Engineer: What is the target, and where does the binder sit?

Analyst: It is a DUF559 domain-containing protein from Acidipropionibacterium virtanenii. The site combines a helical stretch, neighboring strands and several loops. All structures and binding changes here are computational predictions, not observations.

Engineer: The target sequence is: MMRAHLAALGCPLPVLQFVLRDPDGRFVSRNDFGWPDWKVVAEYDGMGKYTTLLKPGETAADAIAREKAREADIRAQGYEFTRFMAQDLRKPEKAAARLMKLLRANGYRG

The starting 69-residue minibinder, our first baseline, is: MPVSEEEIEQIEGEFVLALMMGYFAGVDIKKFIEEFEEIEKLKEENKEEYYRALEKLKRKLEEEIRKRQ

Structure prediction before any mutation:
Amino acid sequence: MMRAHLAALGCPLPVLQFVLRDPDGRFVSRNDFGWPDWKVVAEYDGMGKYTTLLKPGETAADAIAREKAREADIRAQGYEFTRFMAQDLRKPEKAAARLMKLLRANGYRG
Amino acid sequence: MPVSEEEIEQIEGEFVLALMMGYFAGVDIKKFIEEFEEIEKLKEENKEEYYRALEKLKRKLEEEIRKRQ
């Protein structure tokens, strides 16, 4: 009921902690939010998760490259990706517009 | 035991999503953002109280969204 109600009001509910797999069933990603009906995933990054959690021996440039490769793998499955930042807790309108644009580009009609 | 950074990230992500959903539903999200800014002051001193206050605020916002049927 909640999903159907929110779709009528313009934003469908996500699956939380969504696991994306390729056609062979192999793991591609786990994202905070997934909308599989419209092939969109999203993550929240509180300004430290992807910039301060370097793997052993990894530079900041390596972490950026790794994240870009991960996003490419998601897009290879036909998914669009967006990220919410800590500042969106205060000004969510642009992030909301980006999310809705991705959903609608992939067929969402609400 | 302190609330984990992962739990903090999760509730913050859920709240920003609720804000976006409220925005599309026509909820006056400005008051929720103002209340969040007061709650945020707890984050560095008492993460458990921050987490629970933010969870309550998120639930209030979700209820306001439901009322917009």
């Amino acid at each position: 009921m909640m999903r159907a109600h929110l779709a009528a009001l313009g934003c469908p509910l996500p699956v939380l902690q969504f696991v994306l797999r390729d056609p062979d069933g192999r793991f591609v990603s786990r994202n905070d939010f997934g909308w599989p009906d419209w092939k969109v995933v999203a993550e929240y990054d509180g300004m430290g998760k992807y910039t301060t959690l370097l793997k052993p021996g990894e530079t900041a440039a390596d972490a950026i490259a790794r994240e870009k490769a991960r996003e490419a793998d998601i897009r290879a499955q036909g998914y669009e990706f967006t990220r919410f930042m800590a500042q969106d807790l205060r000004k969510p309108e642009k992030a909301a517009a980006r999310l809705m644009k991705l959903l609608r580009a992939n067929g969402y009609r609400g | 035991m302190p609330v984990s950074e992962e739990e903090i990230e999760q509730i913050e992500g859920e709240f920003v999503l609720a804000l976006m959903m409220g925005y599309f539903a026509g909820v006056d999200i400005k008051k929720f953002i103002e209340e969040f800014e007061e709650i945020e002051k707890l984050k560095e001193e008492n993460k458990e109280e921050y987490y629970r206050a933010l969870e309550k605020l998120k639930r209030k916002l979700e209820e306001e969204i439901r009322k917009r049927q």

Is the E12D, E14D, I29V variant predicted to be the better binder?

Analyst: No, predicted far worse, with no reliable placement. In the baseline, binder E12 hydrogen-bonds to target Y44, E14 grazes target L16 and F33, and I29 rests on target P92. All three shorten, so lost reach is plausible.

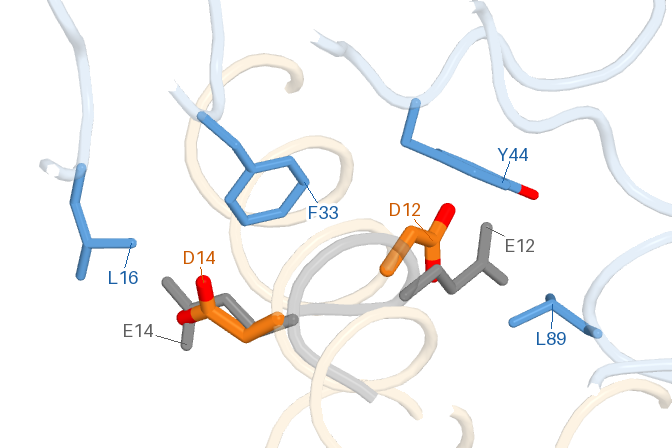
E12D and E14D near target L16, F33 and Y44, with old side chains gray, new ones orange and target residues blue. Dashes in these pictures mark polar contacts in a single prediction; the discussion ignores those that don't recur across predictions.

Engineer: If we swap in E9I, F15L and F36W, does the hold change?

Analyst: Yes, it is predicted to weaken greatly, leaving the pose uncertain. Isoleucine's side chain cannot hydrogen-bond to the backbone of target G46, which E9 engages. The other mutations reshape the two phenylalanines against target L89.

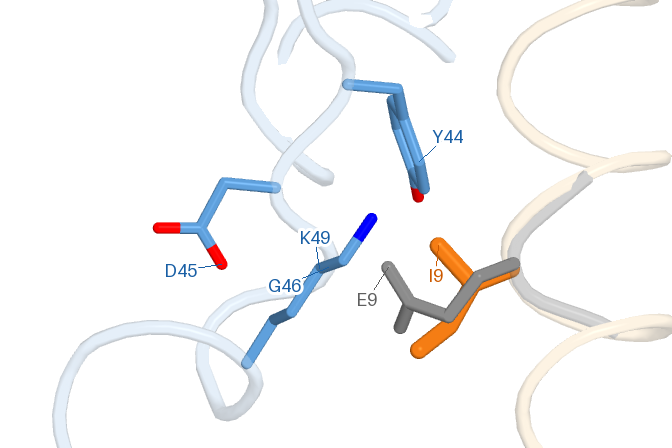
E9I overlaid on the earlier pose, near target Y44, D45 and G46.

Engineer: Could E12Y, F15N and F24Y give a tighter hold?

Analyst: No, a far looser predicted hold, without a dependable pose. The design replaces the glutamate bonded to target Y44, puts a polar group beside target L89, and adds a hydroxyl near target A96 and M100. Their effects cannot be separated.

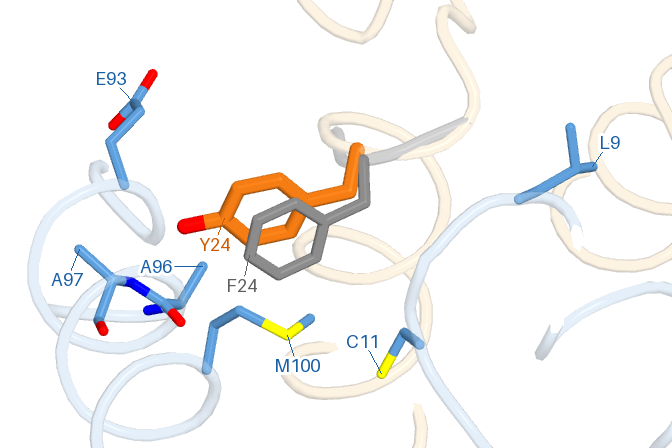
F24Y overlaid on the earlier pose, near target A96 and M100.

Engineer: Is E9A, G13E, E40L predicted to bind better?

Analyst: No, far worse, and no clear pose emerges. Binder G13 lies close to target F33 and Y44, where glutamate may not fit. Leucine also cannot keep E40's salt bridge to target R90.

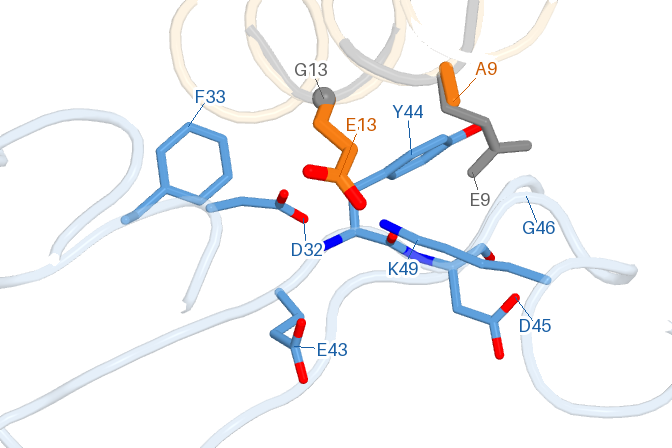
G13E and E9A overlaid on the earlier pose, near target F33, Y44 and G46.

Engineer: With E12K, I33M and R68K, does it hold differently?

Analyst: Yes, the modelled hold is far weaker and the placement unreliable. E12K reverses the charge beside target Y44, and I33M puts a more flexible chain against target R90 and P92. Binder R68 has no lasting contact.

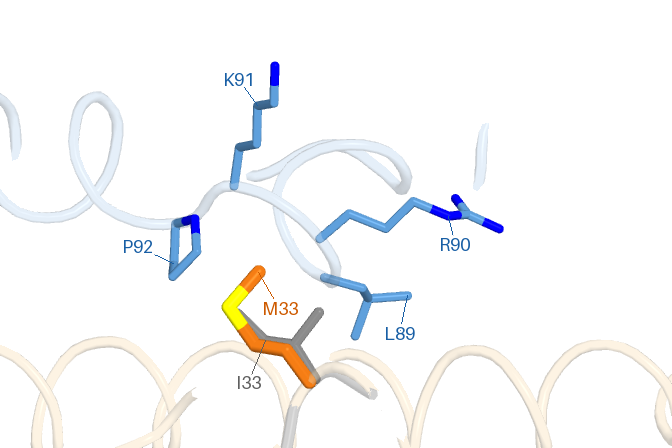
I33M overlaid on the earlier pose, near target R90 and P92.

Engineer: Could E12Y, F36R and R68I tighten the hold?

Analyst: No, it is predicted far looser, again with an uncertain pose. Binder E12 is lost, and arginine replaces a ring resting on target L89, possibly bringing positive charge near target R90.

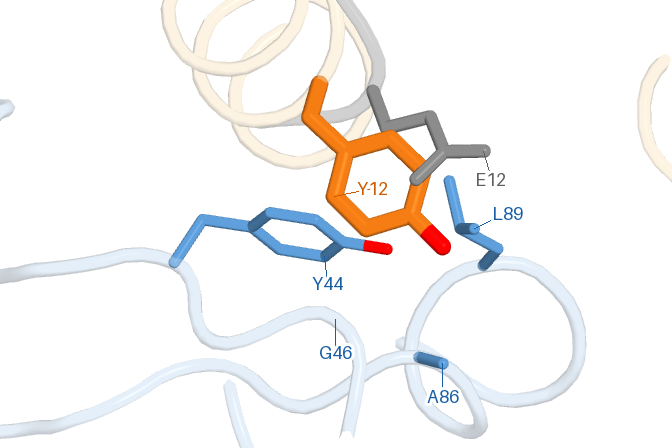
E12Y overlaid on the earlier pose, near target Y44 and L89.

Engineer: Is E5P, M20I, E48D predicted to be the better binder?

Analyst: Yes, predicted far better, and it becomes the baseline. Binder I20 meets target F84, A95 and A96, as methionine did, and binder Y23 gains contact with A96. The stiffer isoleucine may suit this hydrophobic patch. Binder positions 5 and 48 stay off the interface but could affect the fold, so the credit is unresolved.

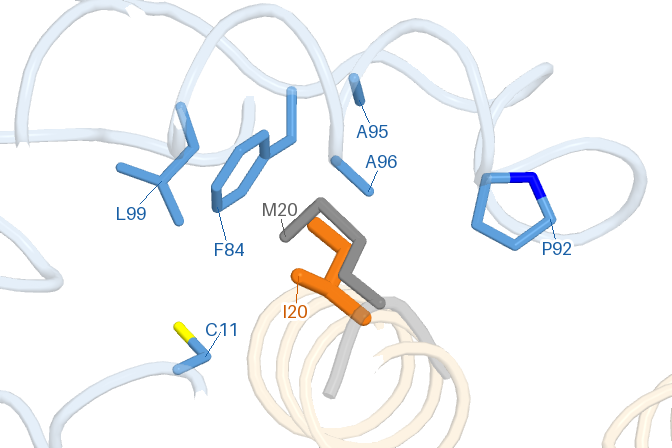
M20I beside target F84, A95 and A96.

Engineer: If we add E9N, V16L and Y23F, does the hold change?

Analyst: Not really; it is predicted about the same, so the baseline stays. Binder N9 bonds to the target backbone at Y44 and G46, without glutamate's charge near target D45. Binder L16 adds contact with target P92, and F23 keeps its partners, but binder F15 loses target L89.

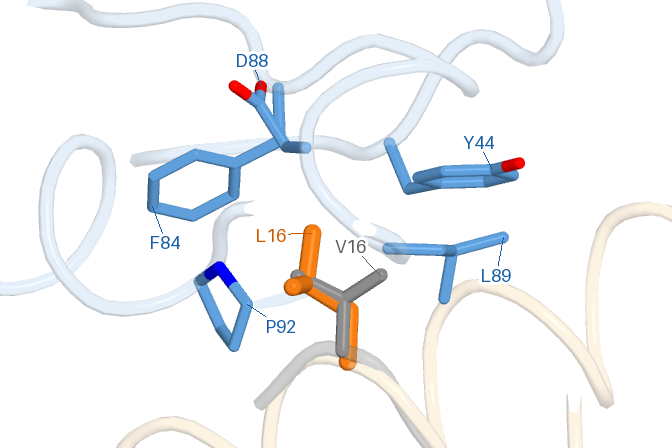
V16L among target Y44, F84, D88, L89 and P92.

Engineer: Could L17M, F24Y and E40D give a tighter hold?

Analyst: Yes, a tighter predicted hold, and all three carry forward. Binder M17 keeps target P14, F33 and W35 and also reaches F84. Binder Y24 keeps the ring's packing and adds a hydrogen bond to the backbone of target A96, while D40 preserves the salt bridge to target R90. Either addition could help. F24Y's earlier poor showing may reflect its companion mutations.

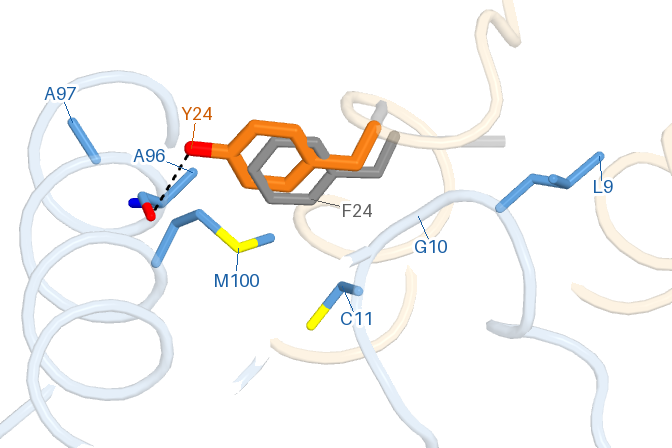
F24Y beside target G10, C11, A96 and M100.

Engineer: Is Y24W, I33L, F36I predicted to bind better?

Analyst: No, far worse. Binder W24 loses the bond to target A96 and shifts from target G10 and C11 toward P12 and L99. Binder L33 keeps its partners, but I36 only brushes target L89. New contacts elsewhere, including binder E9 with target M47, apparently do not compensate.

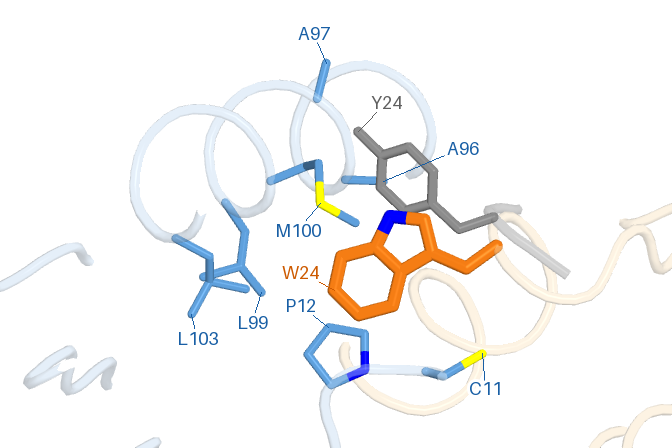
Y24W near target P12, A96, L99 and M100.

Engineer: With E9N, Y24F and F36W, does it hold differently?

Analyst: Yes, it is predicted to lose some hold. Binder F24 packs as before but lacks the bond to target A96, which suggests the hydroxyl matters. Binder N9 bonds to the target backbone again, and W36 still meets target L89 and R90, though its bulk may cost something.

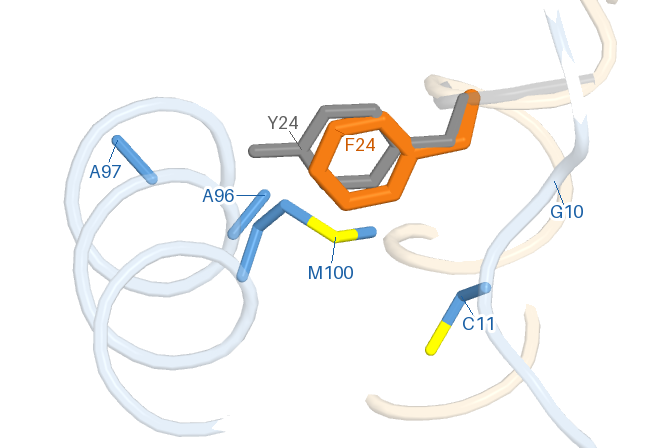
Y24F beside target G10, C11, A96 and M100.

Engineer: Could E9N, A53K and E62Q tighten the hold?

Analyst: No, the predicted hold stays similar, and the baseline stands. Binder positions 53 and 62 make no lasting contact. N9 again bonds to target Y44 and G46, so asparagine looks tolerated and less likely to explain the previous loss.

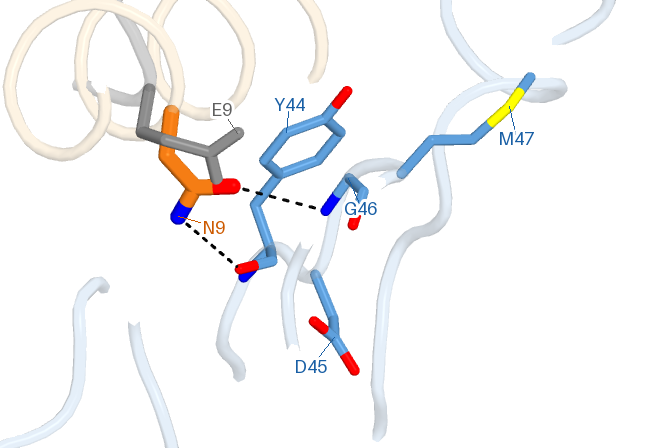
E9N beside target Y44, D45 and G46.

Engineer: Is E9P, E12L, R66M predicted to be the better binder?

Analyst: No, predicted far worse, with no trustworthy pose. Neither proline nor leucine offers a polar side chain to target G46 or Y44, and proline may distort the first helix. Binder position 66 is off the baseline interface.

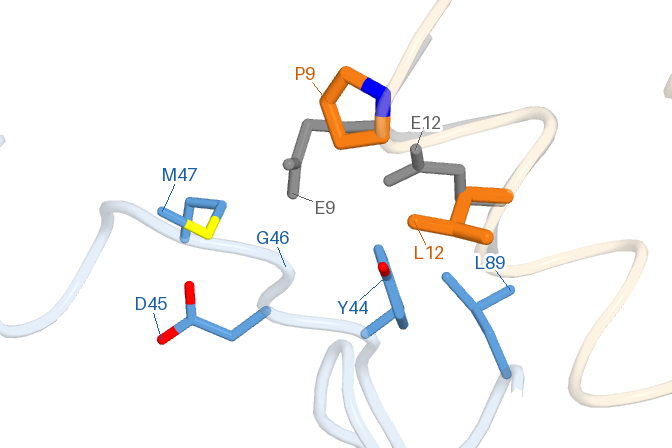
E9P and E12L overlaid on the earlier pose, near target Y44, G46 and L89.

Engineer: If we swap in G13N, M17S and E62A, does the hold change?

Analyst: Yes, it is predicted far weaker, and the pose is unresolved. Serine is probably too small and polar for methionine's place among target P14, F33, W35 and F84. Asparagine may crowd target F33 and Y44.

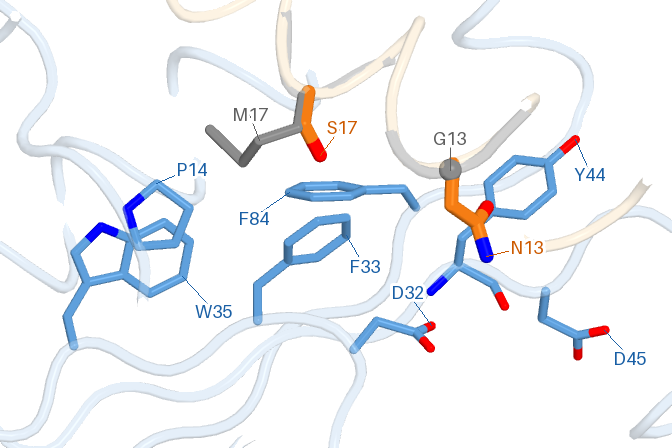
M17S and G13N overlaid on the earlier pose, near target F33, W35, Y44 and F84.

Engineer: Could G13A, E37I and E62N give a tighter hold?

Analyst: No, the modelled hold stays similar, so none is kept. Binder A13 packs against target F33 and Y44, suggesting room for a methyl group. Binder I37 leans on target R90, but I20 loses target A95.

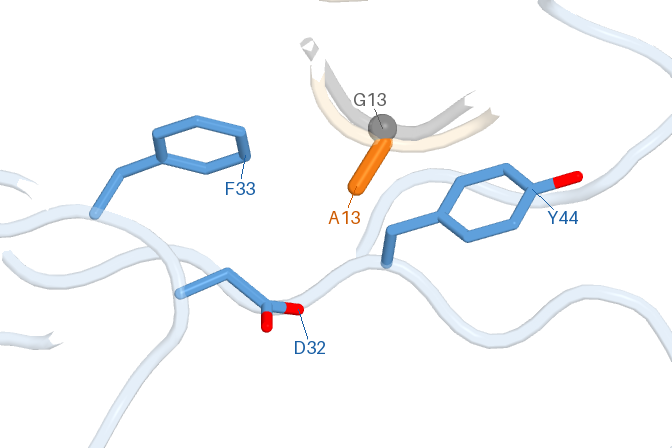
G13A beside target F33 and Y44.

Engineer: Is M17V, L19A, I29L predicted to bind better?

Analyst: No, worse. Binder V17 no longer reaches target W35, and A19 loses target L89, so the shorter chains probably leave gaps. Binder L29 only grazes target P92, which I33 loses, although I20 gains target C11.

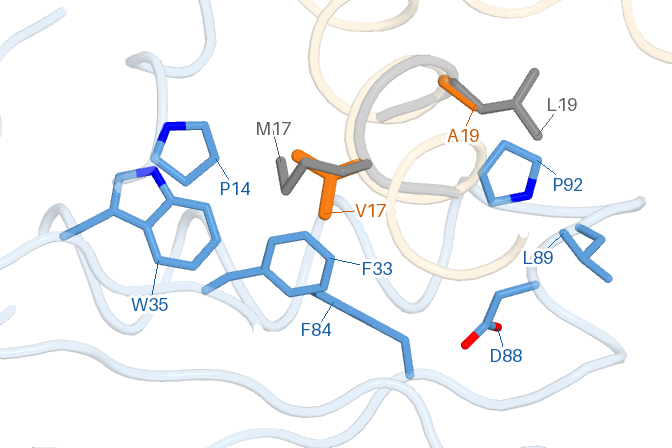
M17V and L19A near target F33, W35, L89 and P92.

Engineer: With E9L, E12D and I33V, does it hold differently?

Analyst: Yes, the predicted hold drops sharply. Binder L9 and D12 still touch target Y44, but the hydrogen bonds to it and to target G46 disappear, as does binder V16's contact with Y44. Binder V33 keeps its partners, so the loss probably centers on Y44.

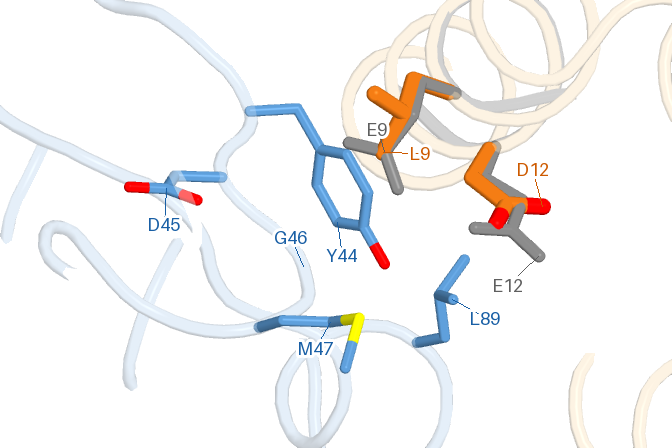
E9L and E12D near target Y44, G46 and L89.

Engineer: Could E9K, F15L and Y24R tighten the hold?

Analyst: No, it is predicted far looser, in a different pose. Binder R24 leaves the patch around target A96 and pairs with target E71, close to the like-charged R83. Binder K9 moves to target T51, and L15 has no steady partner. The new salt bridge seems a poor trade for the ring's packing.

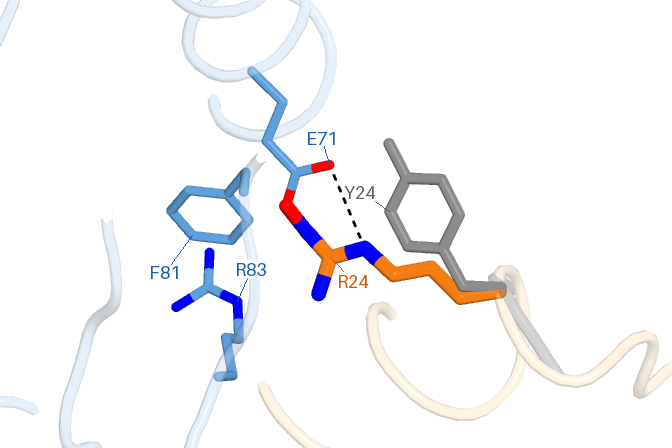
Y24R near target E71, F81 and R83, with the old binder overlaid on the new pose.

Engineer: Is E9Y, E12A, L19K predicted to be the better binder?

Analyst: No, predicted far worse. Binder Y9 turns to target K49 and L53, and A12 cannot hydrogen-bond to target Y44. Binder K19 bonds to the backbone of target L89 but loses P92, while binder F15 and I33 also lose packing. Both polar anchoring and hydrophobic fit appear to suffer.

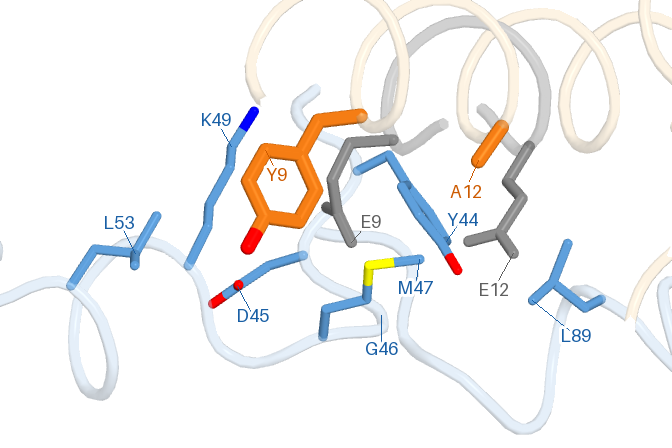
E9Y and E12A near target Y44, G46, K49 and L53.

Engineer: Which design is best overall?

Analyst: The one carrying E5P, L17M, M20I, F24Y, E40D and E48D, predicted to bind far better than the start, with a confidently modelled interface: MPVSPEEIEQIEGEFVMALIMGYYAGVDIKKFIEEFEEIDKLKEENKDEYYRALEKLKRKLEEEIRKRQ

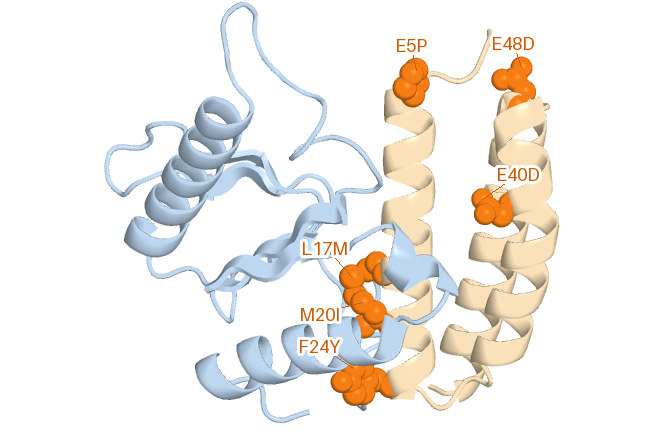
The whole final complex, with the target pale blue, the binder pale orange and changed side chains as orange spheres.

Engineer: What does this target want from a binder?

Analyst: The predictions favor a hydrophobic first helix with polar anchors, though the mutations always come in groups. On the binder, that means V16 against target Y44 and F84, a long M17 reaching target F33 and W35, I20 against target A95 and A96, and M21 against target C11 and L13. Y24 both packs and bonds to the backbone of target A96.

Binder F15, L19, I33 and F36 cover the target's L89 to P92 stretch, with an acidic residue at 40 for target R90. Near target Y44, the predictions favor glutamate or asparagine at binder position 9, glycine or alanine at 13, and glutamate at 12, since every design replacing it fares far worse.

They disfavor larger residues at binder position 13, smaller ones at 17 and 19, and giving up tyrosine at 24 or phenylalanine at 36.